# Side-chain changes in a minibinder against a Streptomyces DUF3168 protein

The target is a DUF3168 domain-containing protein from Streptomyces, possibly a single domain of the full protein.

Target sequence: MPDPVSKSPLLPLQKALYERLRASLSVPVYDFVPEPVRGNYVVLGEAVERPDNVHGAYGSDIQHTFHVVVDRAGFSAALAIVDEISQALDHQPESLAPEGHSIVSVRRELTQTFRDQDPRYRHALVRYRIVTAQNGGAAG

Starting binder, 80 residues with three helices: MSADSFLRLAESSLRQLEAAGPQDLERVMFGAQPSLARSGFFKGPRFPAWEPATPEVMESRRRRLIRATRAAIRRVRAAQ

Predicted structure:
Amino acid sequence: MPDPVSKSPLLPLQKALYERLRASLSVPVYDFVPEPVRGNYVVLGEAVERPDNVHGAYGSDIQHTFHVVVDRAGFSAALAIVDEISQALDHQPESLAPEGHSIVSVRRELTQTFRDQDPRYRHALVRYRIVTAQNGGAAG
Amino acid sequence: MSADSFLRLAESSLRQLEAAGPQDLERVMFGAQPSLARSGFFKGPRFPAWEPATPEVMESRRRRLIRATRAAIRRVRAAQ
């Protein structure tokens, strides 16, 4: 059992995901969209953390979703953005540097498309599985 | 968007928000957001930019969206 306090990676992971996608994607990235927006965008979605401790270290197994919204009929634009997310994240643990944690793996687990209630919009939801390890056991 | 069209969309969104299980909540929350936001009748709540959306946070956001949607419905109905 590590001597240091177990810390959730969720907050630093959220920041790392936001910064990576904002730098990589052709569309804006939001954490939630409460205001009118035009065009296509990505929103950071739900994060579900399960402990995944190993001998001598704290770790987590995280499912994180991303929402793609396109202002266009048909799913091709949404799926192109899904591909951009894959190019930024899939199998690229080095692309993320959450403070205090290392990324063991990042892989796409699910892609789902659906229509908005307004037929002008299309959605894609992607889910990633992200495995983390807390660094060094030291605070900081 | 007309007031009648807004009310139909908003009432549908409200029913879905109230009924959704945890596995469907995220899809439901985002399923009508572009249309509601563009309607001219709805201003959704603001959420902290860096807040991880854990299941507990998502439930809190559901409650806030329900309140905001009900308030918008009341305002539009009162103006008719």

The site centres on strands carrying target Val43, Glu46, Thr65, His67 and Phe114. Around them lie the loops from Asp31 to Pro36 and from Asp116 to Tyr121, and a helix bearing Leu10 and Leu11. Nothing here is measured at the bench: structures and outcomes alike are computed. Each variant is built on, and compared with, the best design so far, called the working design.

## Q16V + F30N

Q16V + F30N may, by prediction, make the binder far less potent than the starting design. Binder Phe30, on helix 2, initially rests against target Phe32, Val43 and His67, while Gln16, on helix 1, only grazes target Gln117. The variant has no reliable modelled placement. Putting a small amide where an aromatic ring covers a largely nonpolar patch is a plausible cause, though the two changes are not separated.

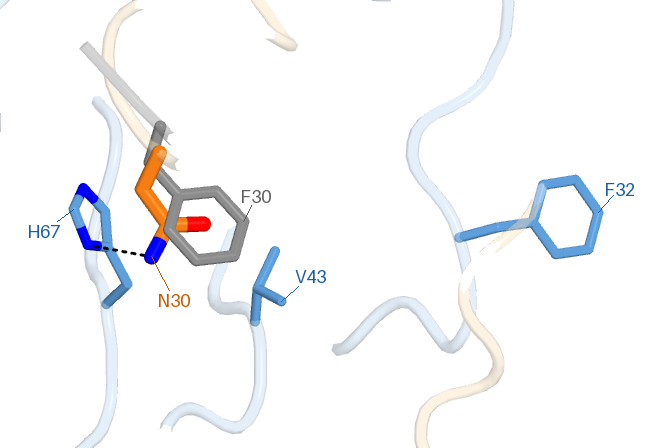
F30N is shown with the old side chain in gray, the new one in orange, and target Phe32, Val43 and His67 in blue. Only one of the repeated predictions is pictured each time, with dashes for its possible hydrogen bonds; the discussion ignores those that don't recur across predictions.

## Q16E + T54S

The short version for Q16E + T54S: much worse predicted binding. Both binder residues are peripheral, with Gln16 brushing target Gln117 and the loop residue Thr54 brushing target Leu10 and Ala47. One change adds a negative charge and the other removes a methyl group, and the complex is no longer modelled with confidence. Such light contacts do not explain so large a loss.

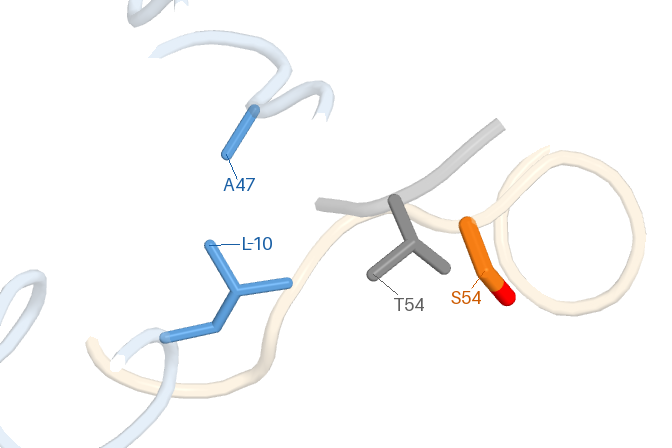
T54S appears beside target Leu10 and Ala47.

## E26Q

Scoring E26Q suggests far poorer predicted binding. Binder Glu26, on helix 2, lies against target Gly45, Glu46, Thr65 and His67, hydrogen bonding to Thr65 and the Glu46 backbone. Neutralizing an acid so close to target Glu46 could ease repulsion, yet the Gln26 variant finds no dependable pose. Since glutamine has nearly the same shape, the carboxylate itself probably matters, with its two oxygens both able to accept hydrogen bonds.

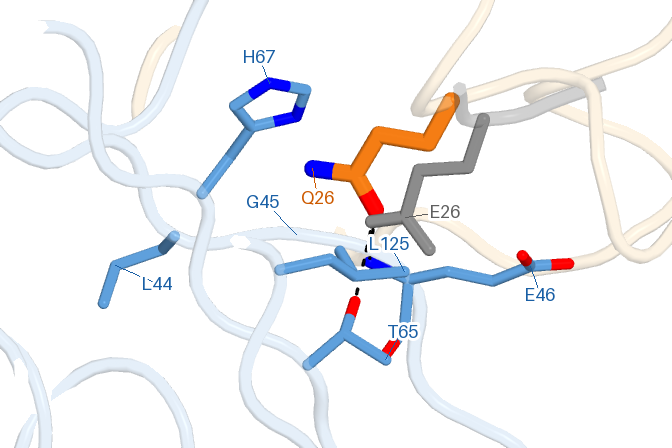
E26Q is drawn among target Gly45, Glu46, Thr65 and His67.

## Q16D + M29E

Q16D + M29E may leave the binder with far lower predicted potency. Binder Met29, on helix 2, just reaches target Phe32, and binder Gln16 is similarly marginal at target Gln117. With acids at both positions, the docking becomes uncertain. Extra negative charge may suit this acid-rich site poorly, but neither change can be blamed individually.

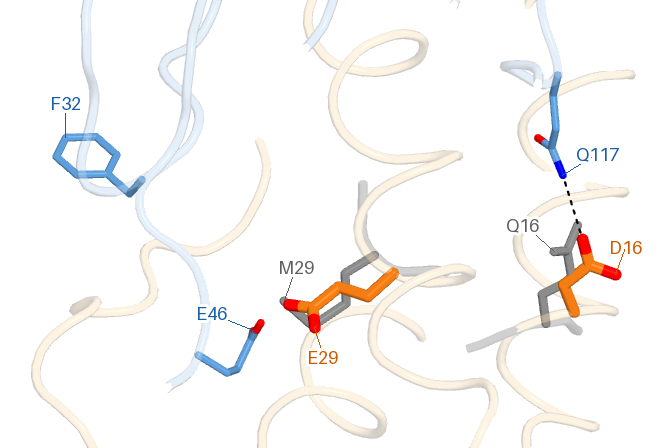
M29E + Q16D is shown with target Phe32, Glu46 and Gln117.

## E26R

In brief, E26R is expected to bind much worse. Arginine could in principle pair with target Glu46, but no trustworthy complex emerges. Its long side chain donates hydrogen bonds, so it presumably cannot stand in for binder Glu26 as an acceptor for target Thr65 and the Glu46 backbone.

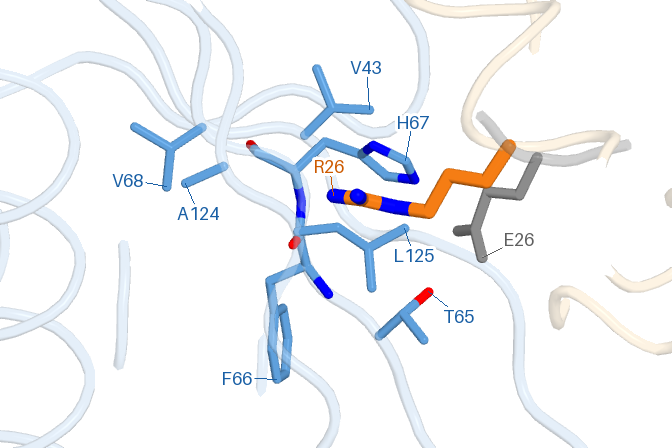
E26R is laid onto the earlier design's pose, near target Val43, Thr65, His67 and Leu125.

## E26L

The calculation for E26L points to far poorer binding. Leucine removes the like-charge pairing with target Glu46 and offers a nonpolar surface to target Thr65 and His67, but its side chain makes no hydrogen bonds. The binder again cannot be placed with confidence, which suggests that packing alone is insufficient here.

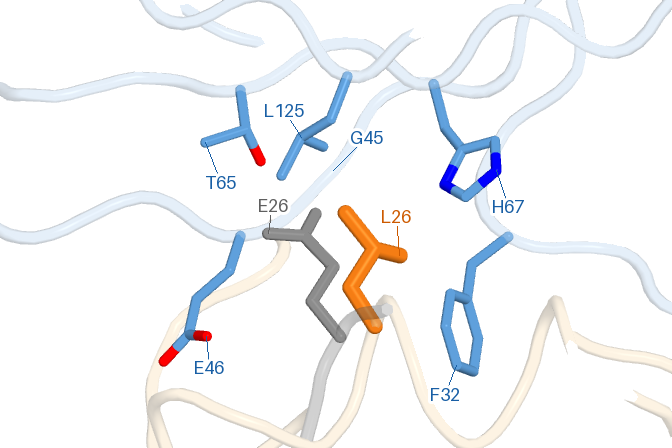
E26L appears with target Gly45, Glu46, Thr65 and His67.

## K43W + R46Y

K43W + R46Y may render the binder far less potent, as modelled. Both positions sit in the binder loop after helix 2, where Lys43 has no lasting target contact and Arg46 skims target Glu35. The doubly aromatic variant has no convincing pose. Losing two positive charges near an acidic surface could contribute, though the sparse contacts leave the cause open.

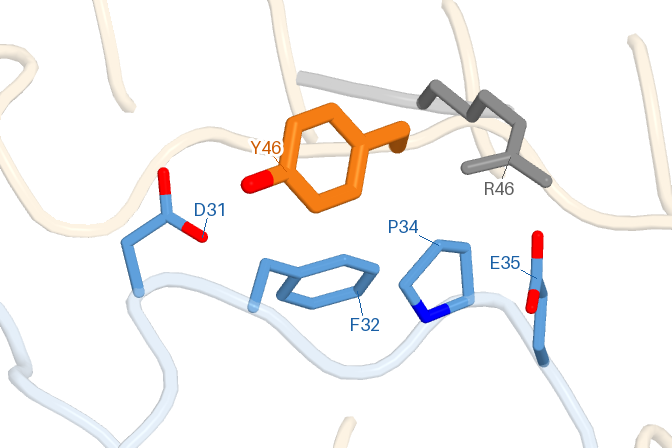
R46Y is overlaid on the earlier design's pose, beside target Asp31, Phe32, Pro34 and Glu35.

## A49N + A53F

The short version for A49N + A53F: likely worse binding, by prediction. In the binder loop, Ala49 makes a backbone hydrogen bond to target Asp31, whereas Asn49 simply leans on Asp31 and Phe32. Binder Phe53 keeps the alanine's main-chain bond to target Ala47 and adds packing against Leu44, Gly45 and Glu46.

Elsewhere, binder Arg38 trades a hydrogen bond to target Tyr121 for a salt bridge with Asp116, and binder Phe47 leaves target Phe32. The added packing apparently fails to repay what is disturbed. The starting sequence remains the working design.

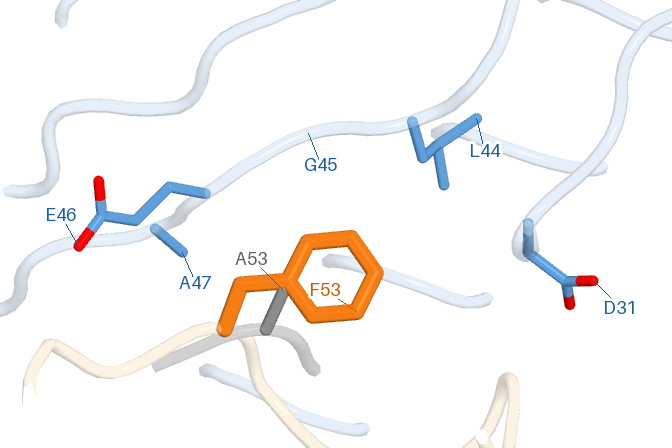
A53F is shown against target Leu44, Gly45, Glu46 and Ala47.

## M58R

Scoring M58R suggests far better predicted binding. Binder Met58, on helix 3, lies against target Glu46 without answering its charge. Arg58 keeps that contact and adds a salt bridge, which may also offset the repulsion between target Glu46 and binder Glu26.

The pose shifts as well. Binder Arg38 gains a salt bridge to target Asp116 and a backbone hydrogen bond with the target's own Arg38, while losing its hydrogen bond to Tyr121. Binder Trp50 reaches target Leu10, and binder Phe47 leaves target Phe32. M58R joins the working design.

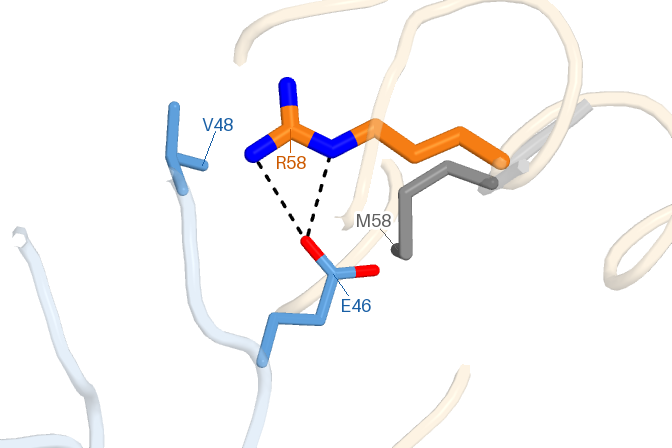
M58R is drawn with target Glu46 and Val48, with the old binder laid onto the new pose.

## W50F

W50F may sharply lower predicted potency relative to the new working design. Trp50, in the binder loop, covers target Leu10 and Leu11. Phe50 touches Leu11 and Lys15 instead, and binder Arg38 loses its contacts with target Arg38. The smaller ring probably cannot span the two leucines as the indole does.

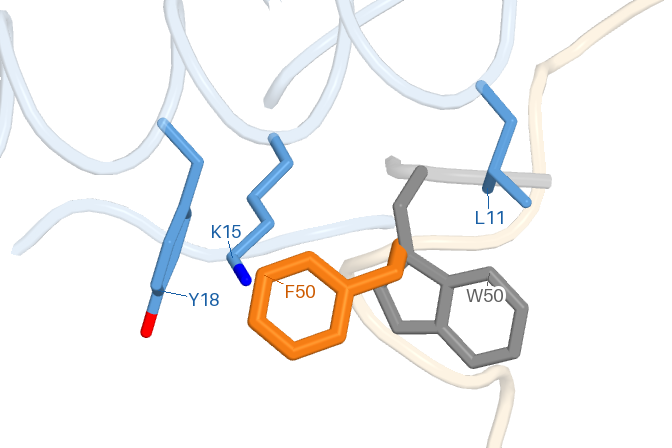
W50F appears near target Leu11, Lys15 and Tyr18, with the old binder laid onto the new pose.

## P52Y

For P52Y, the prediction in short is much worse binding. Binder Pro52 sits against target Leu10, just before Ala53 and its backbone bond to target Ala47. With tyrosine there, no reliable pose is found. Proline may hold this stretch of loop in shape, or the larger ring may simply not fit.

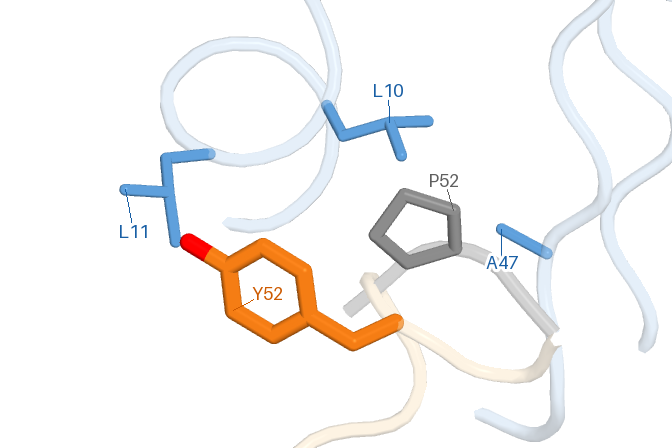
P52Y is shown with target Leu10, Leu11 and Ala47.

## R27P

Modelling R27P suggests far poorer binding. Binder Arg27, on helix 2, lies along target Phe114, whereas Pro27 touches Leu125. Binder Ser12 also loses a hydrogen bond to target Gln117, although binder Lys43 gains contact with target Glu35. Proline lacks both arginine's reach and a backbone NH, so it may distort the helix right beside binder Glu26.

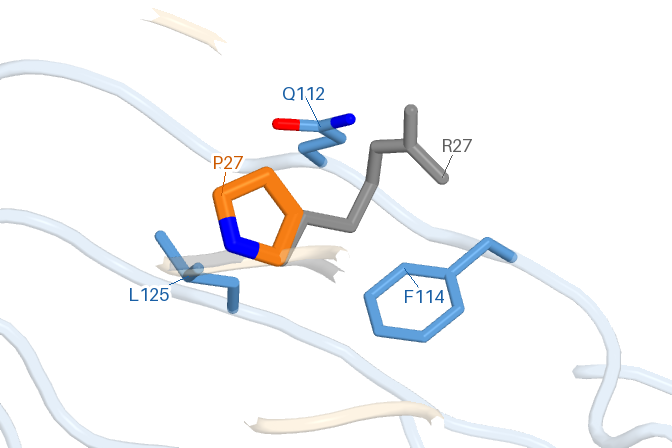
R27P is drawn beside target Gln112, Phe114 and Leu125.

## F30M + P34V

F30M + P34V may leave predicted potency about equal to that of the working design. On helix 2, binder Met30 retains the phenylalanine's contacts with target Val33, Val43 and His67, though not Gly45. Binder Val34 keeps the proline's contacts with target Val69 and His123 and adds Val33. This patch seems to accept other nonpolar shapes, although opposing effects could be cancelling. Neither change is kept.

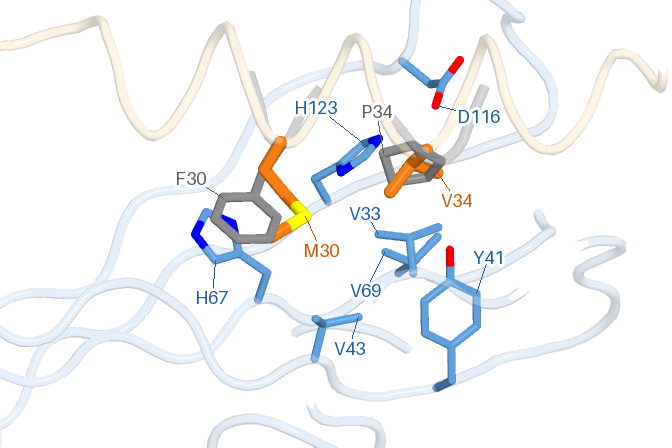
F30M + P34V appears among target Val33, Val43, His67, Val69 and His123.

## E26H

The short version for E26H: much weaker computed binding. In the working design, binder Glu26 still hydrogen bonds to target Thr65 and the Glu46 backbone, and also touches Leu125. Histidine leaves the placement uncertain even with binder Arg58 present. Its ring can accept a hydrogen bond but probably cannot reproduce a carboxylate's geometry and charge.

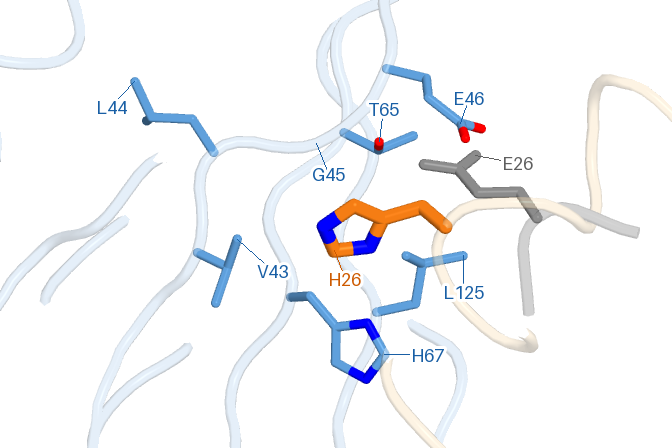
E26H is shown with target Glu46, Thr65, His67 and Leu125.

## P34A + A37K

Scoring P34A + A37K suggests better predicted binding. On helix 2, binder Ala34 gives up the proline's packing against target Val69 and His123 and makes only glancing contacts. Binder Lys37 replaces the alanine's contact with target Glu35 by lying along Val33 and hydrogen bonding to its backbone. Binder Ser35 also gains a hydrogen bond to target Gln117, and binder Ala49 meets target Leu44, while binder Gly44 loses a backbone bond to target Glu35.

The gain could come from lysine's reach, from a more regular helix without proline, or from both. The pair joins M58R in the working design.

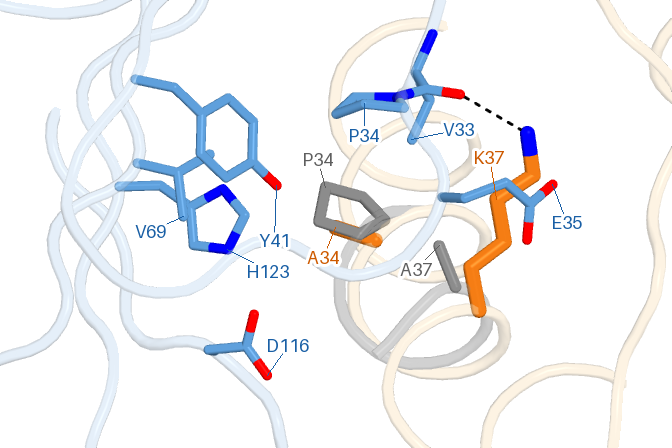
A37K + P34A is drawn with target Val33, Glu35, Val69 and His123.

## R38F

R38F may make the binder far less potent, according to the prediction. Binder Arg38, on helix 2, forms a salt bridge with target Asp116 and rests on Tyr121. Phe38 keeps the Tyr121 contact and adds target Tyr41 and Val69, but the salt bridge goes, as does the bond from binder Ser35 to target Gln117. These polar links appear to be worth more than the extra nonpolar contact.

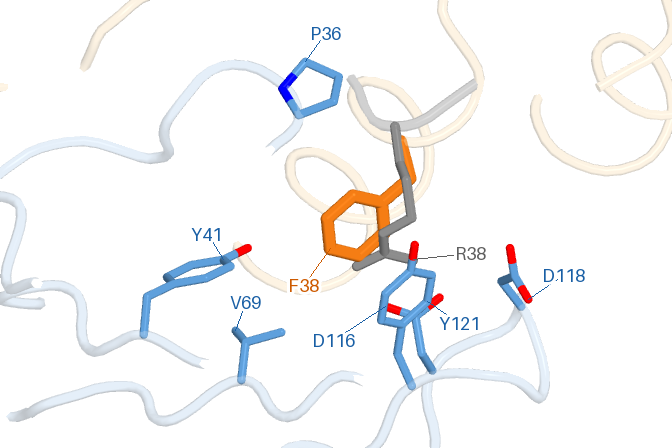
R38F appears among target Tyr41, Val69, Asp116 and Tyr121.

## E26K + R58S

In short, E26K + R58S is predicted to bind much worse. Binder Lys26 touches target Glu46 but makes none of the glutamate's hydrogen bonds to Thr65, His67 and the Glu46 backbone. Binder Ser58 loses the arginine's salt bridge and has no persistent target contact. Binder Arg61 pairs with target Glu46 instead, apparently without making up the difference. The share of each change in the loss is unresolved.

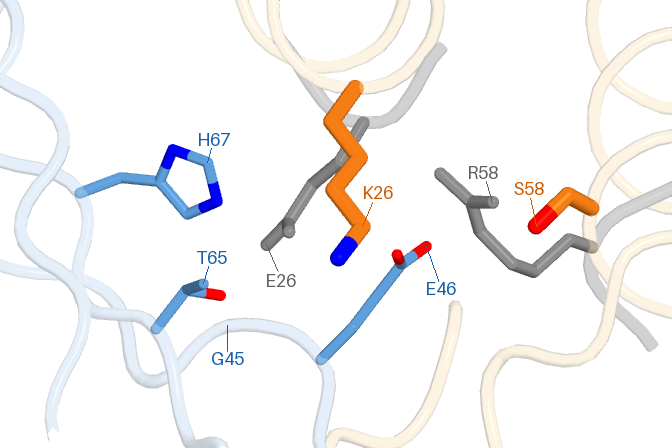
E26K + R58S is shown with target Gly45, Glu46, Thr65 and His67.

## Q16S

The calculation for Q16S suggests essentially unchanged binding. Binder Gln16 only brushes target Gln117, and the shorter Ser16 has no consistent contact, so that touch looks dispensable. This does not clear the earlier valine and acidic substitutions, which differ in chemistry and background. The working design keeps Gln16.

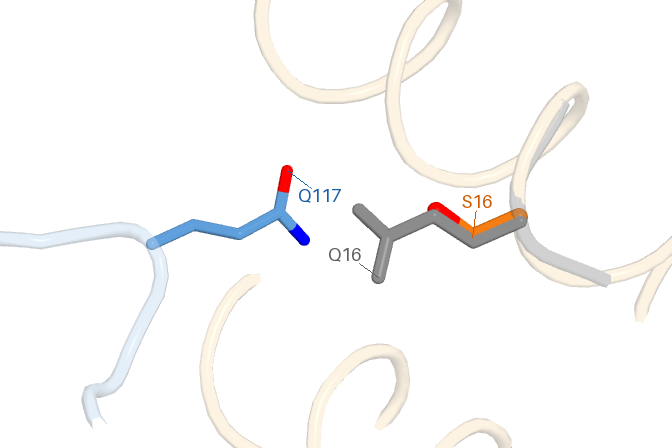
Q16S is drawn near target Gln117.

## R27K + A34M

R27K + A34M may leave the binder with far lower modelled potency. Binder Lys27 preserves the arginine's contact with target Phe114, and Met34 presses on target Val33, Tyr41, Val69 and His123, a patch that alanine hardly reaches. Binder Lys37 gains a salt bridge to target Glu35. However, binder Leu9, Ser12 and Ser13 all lose their hold on target Gln117. Added bulk at position 34 might tilt helix 1 away, but R27K could also be responsible. The pair is not kept.

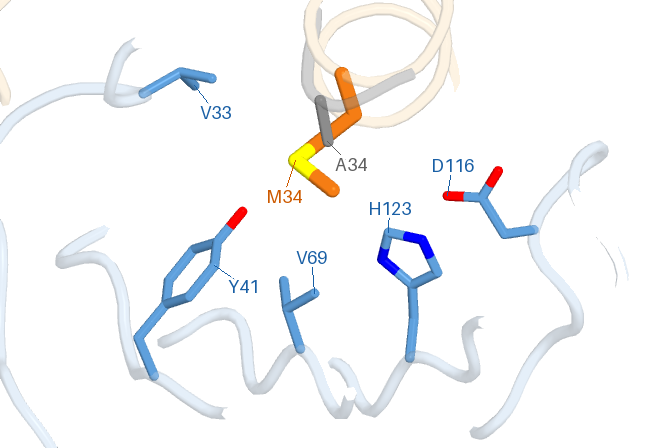
A34M appears with target Val33, Tyr41, Val69, Asp116 and His123.

## The final design: P34A + A37K + M58R

The best design overall carries P34A + A37K + M58R. It is predicted to bind far better than the start, with a confidently modelled interface.

Final sequence: MSADSFLRLAESSLRQLEAAGPQDLERVMFGAQASLKRSGFFKGPRFPAWEPATPEVRESRRRRLIRATRAAIRRVRAAQ

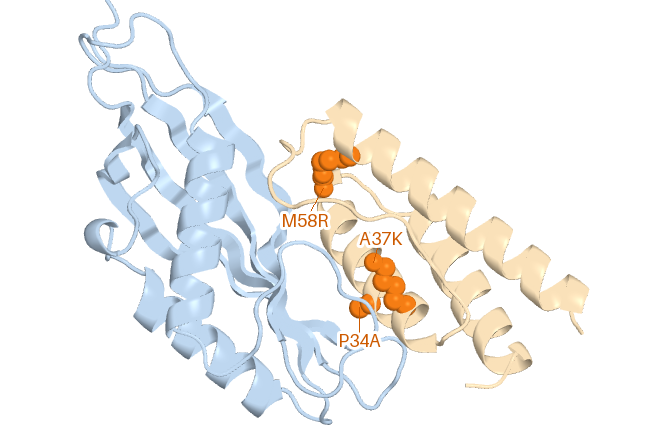
The whole final complex is shown with the target in pale blue, the binder in pale orange and the side chains that differ from the start as orange spheres.

## What this target wants from a binder

At the central strands, the predictions favor glutamate at binder position 26, hydrogen bonding to target Thr65, His67 and the Glu46 backbone. Its nearness to another acid looks like a flaw, yet every variant replacing it fares far worse. The charge of target Glu46 is better answered by arginine at binder position 58.

Along helix 2, they favor a sizeable nonpolar residue at 30 for target Val33, Val43 and His67, and arginine at 38 for target Asp116. Binder Ala34 and Lys37 are supported as a pair, and Arg27 is the safest choice against target Phe114. In the binder loop, they favor Trp50 and Pro52 against the target's Leu10 and Leu11 patch, with alanines retained at 49 and 53. The helix 1 contacts with target Gln117 also seem worth preserving, though binder Gln16 contributes little.

The predictions argue against proline at binder position 27, phenylalanine at 38 or 50 and tyrosine at 52. Paired changes caution less firmly against added acids at 16 and 29, asparagine at 30, methionine at 34 and extra aromatics in the loop. More packing is no guarantee of better predicted binding here, especially when existing hydrogen bonds or salt bridges are lost in exchange.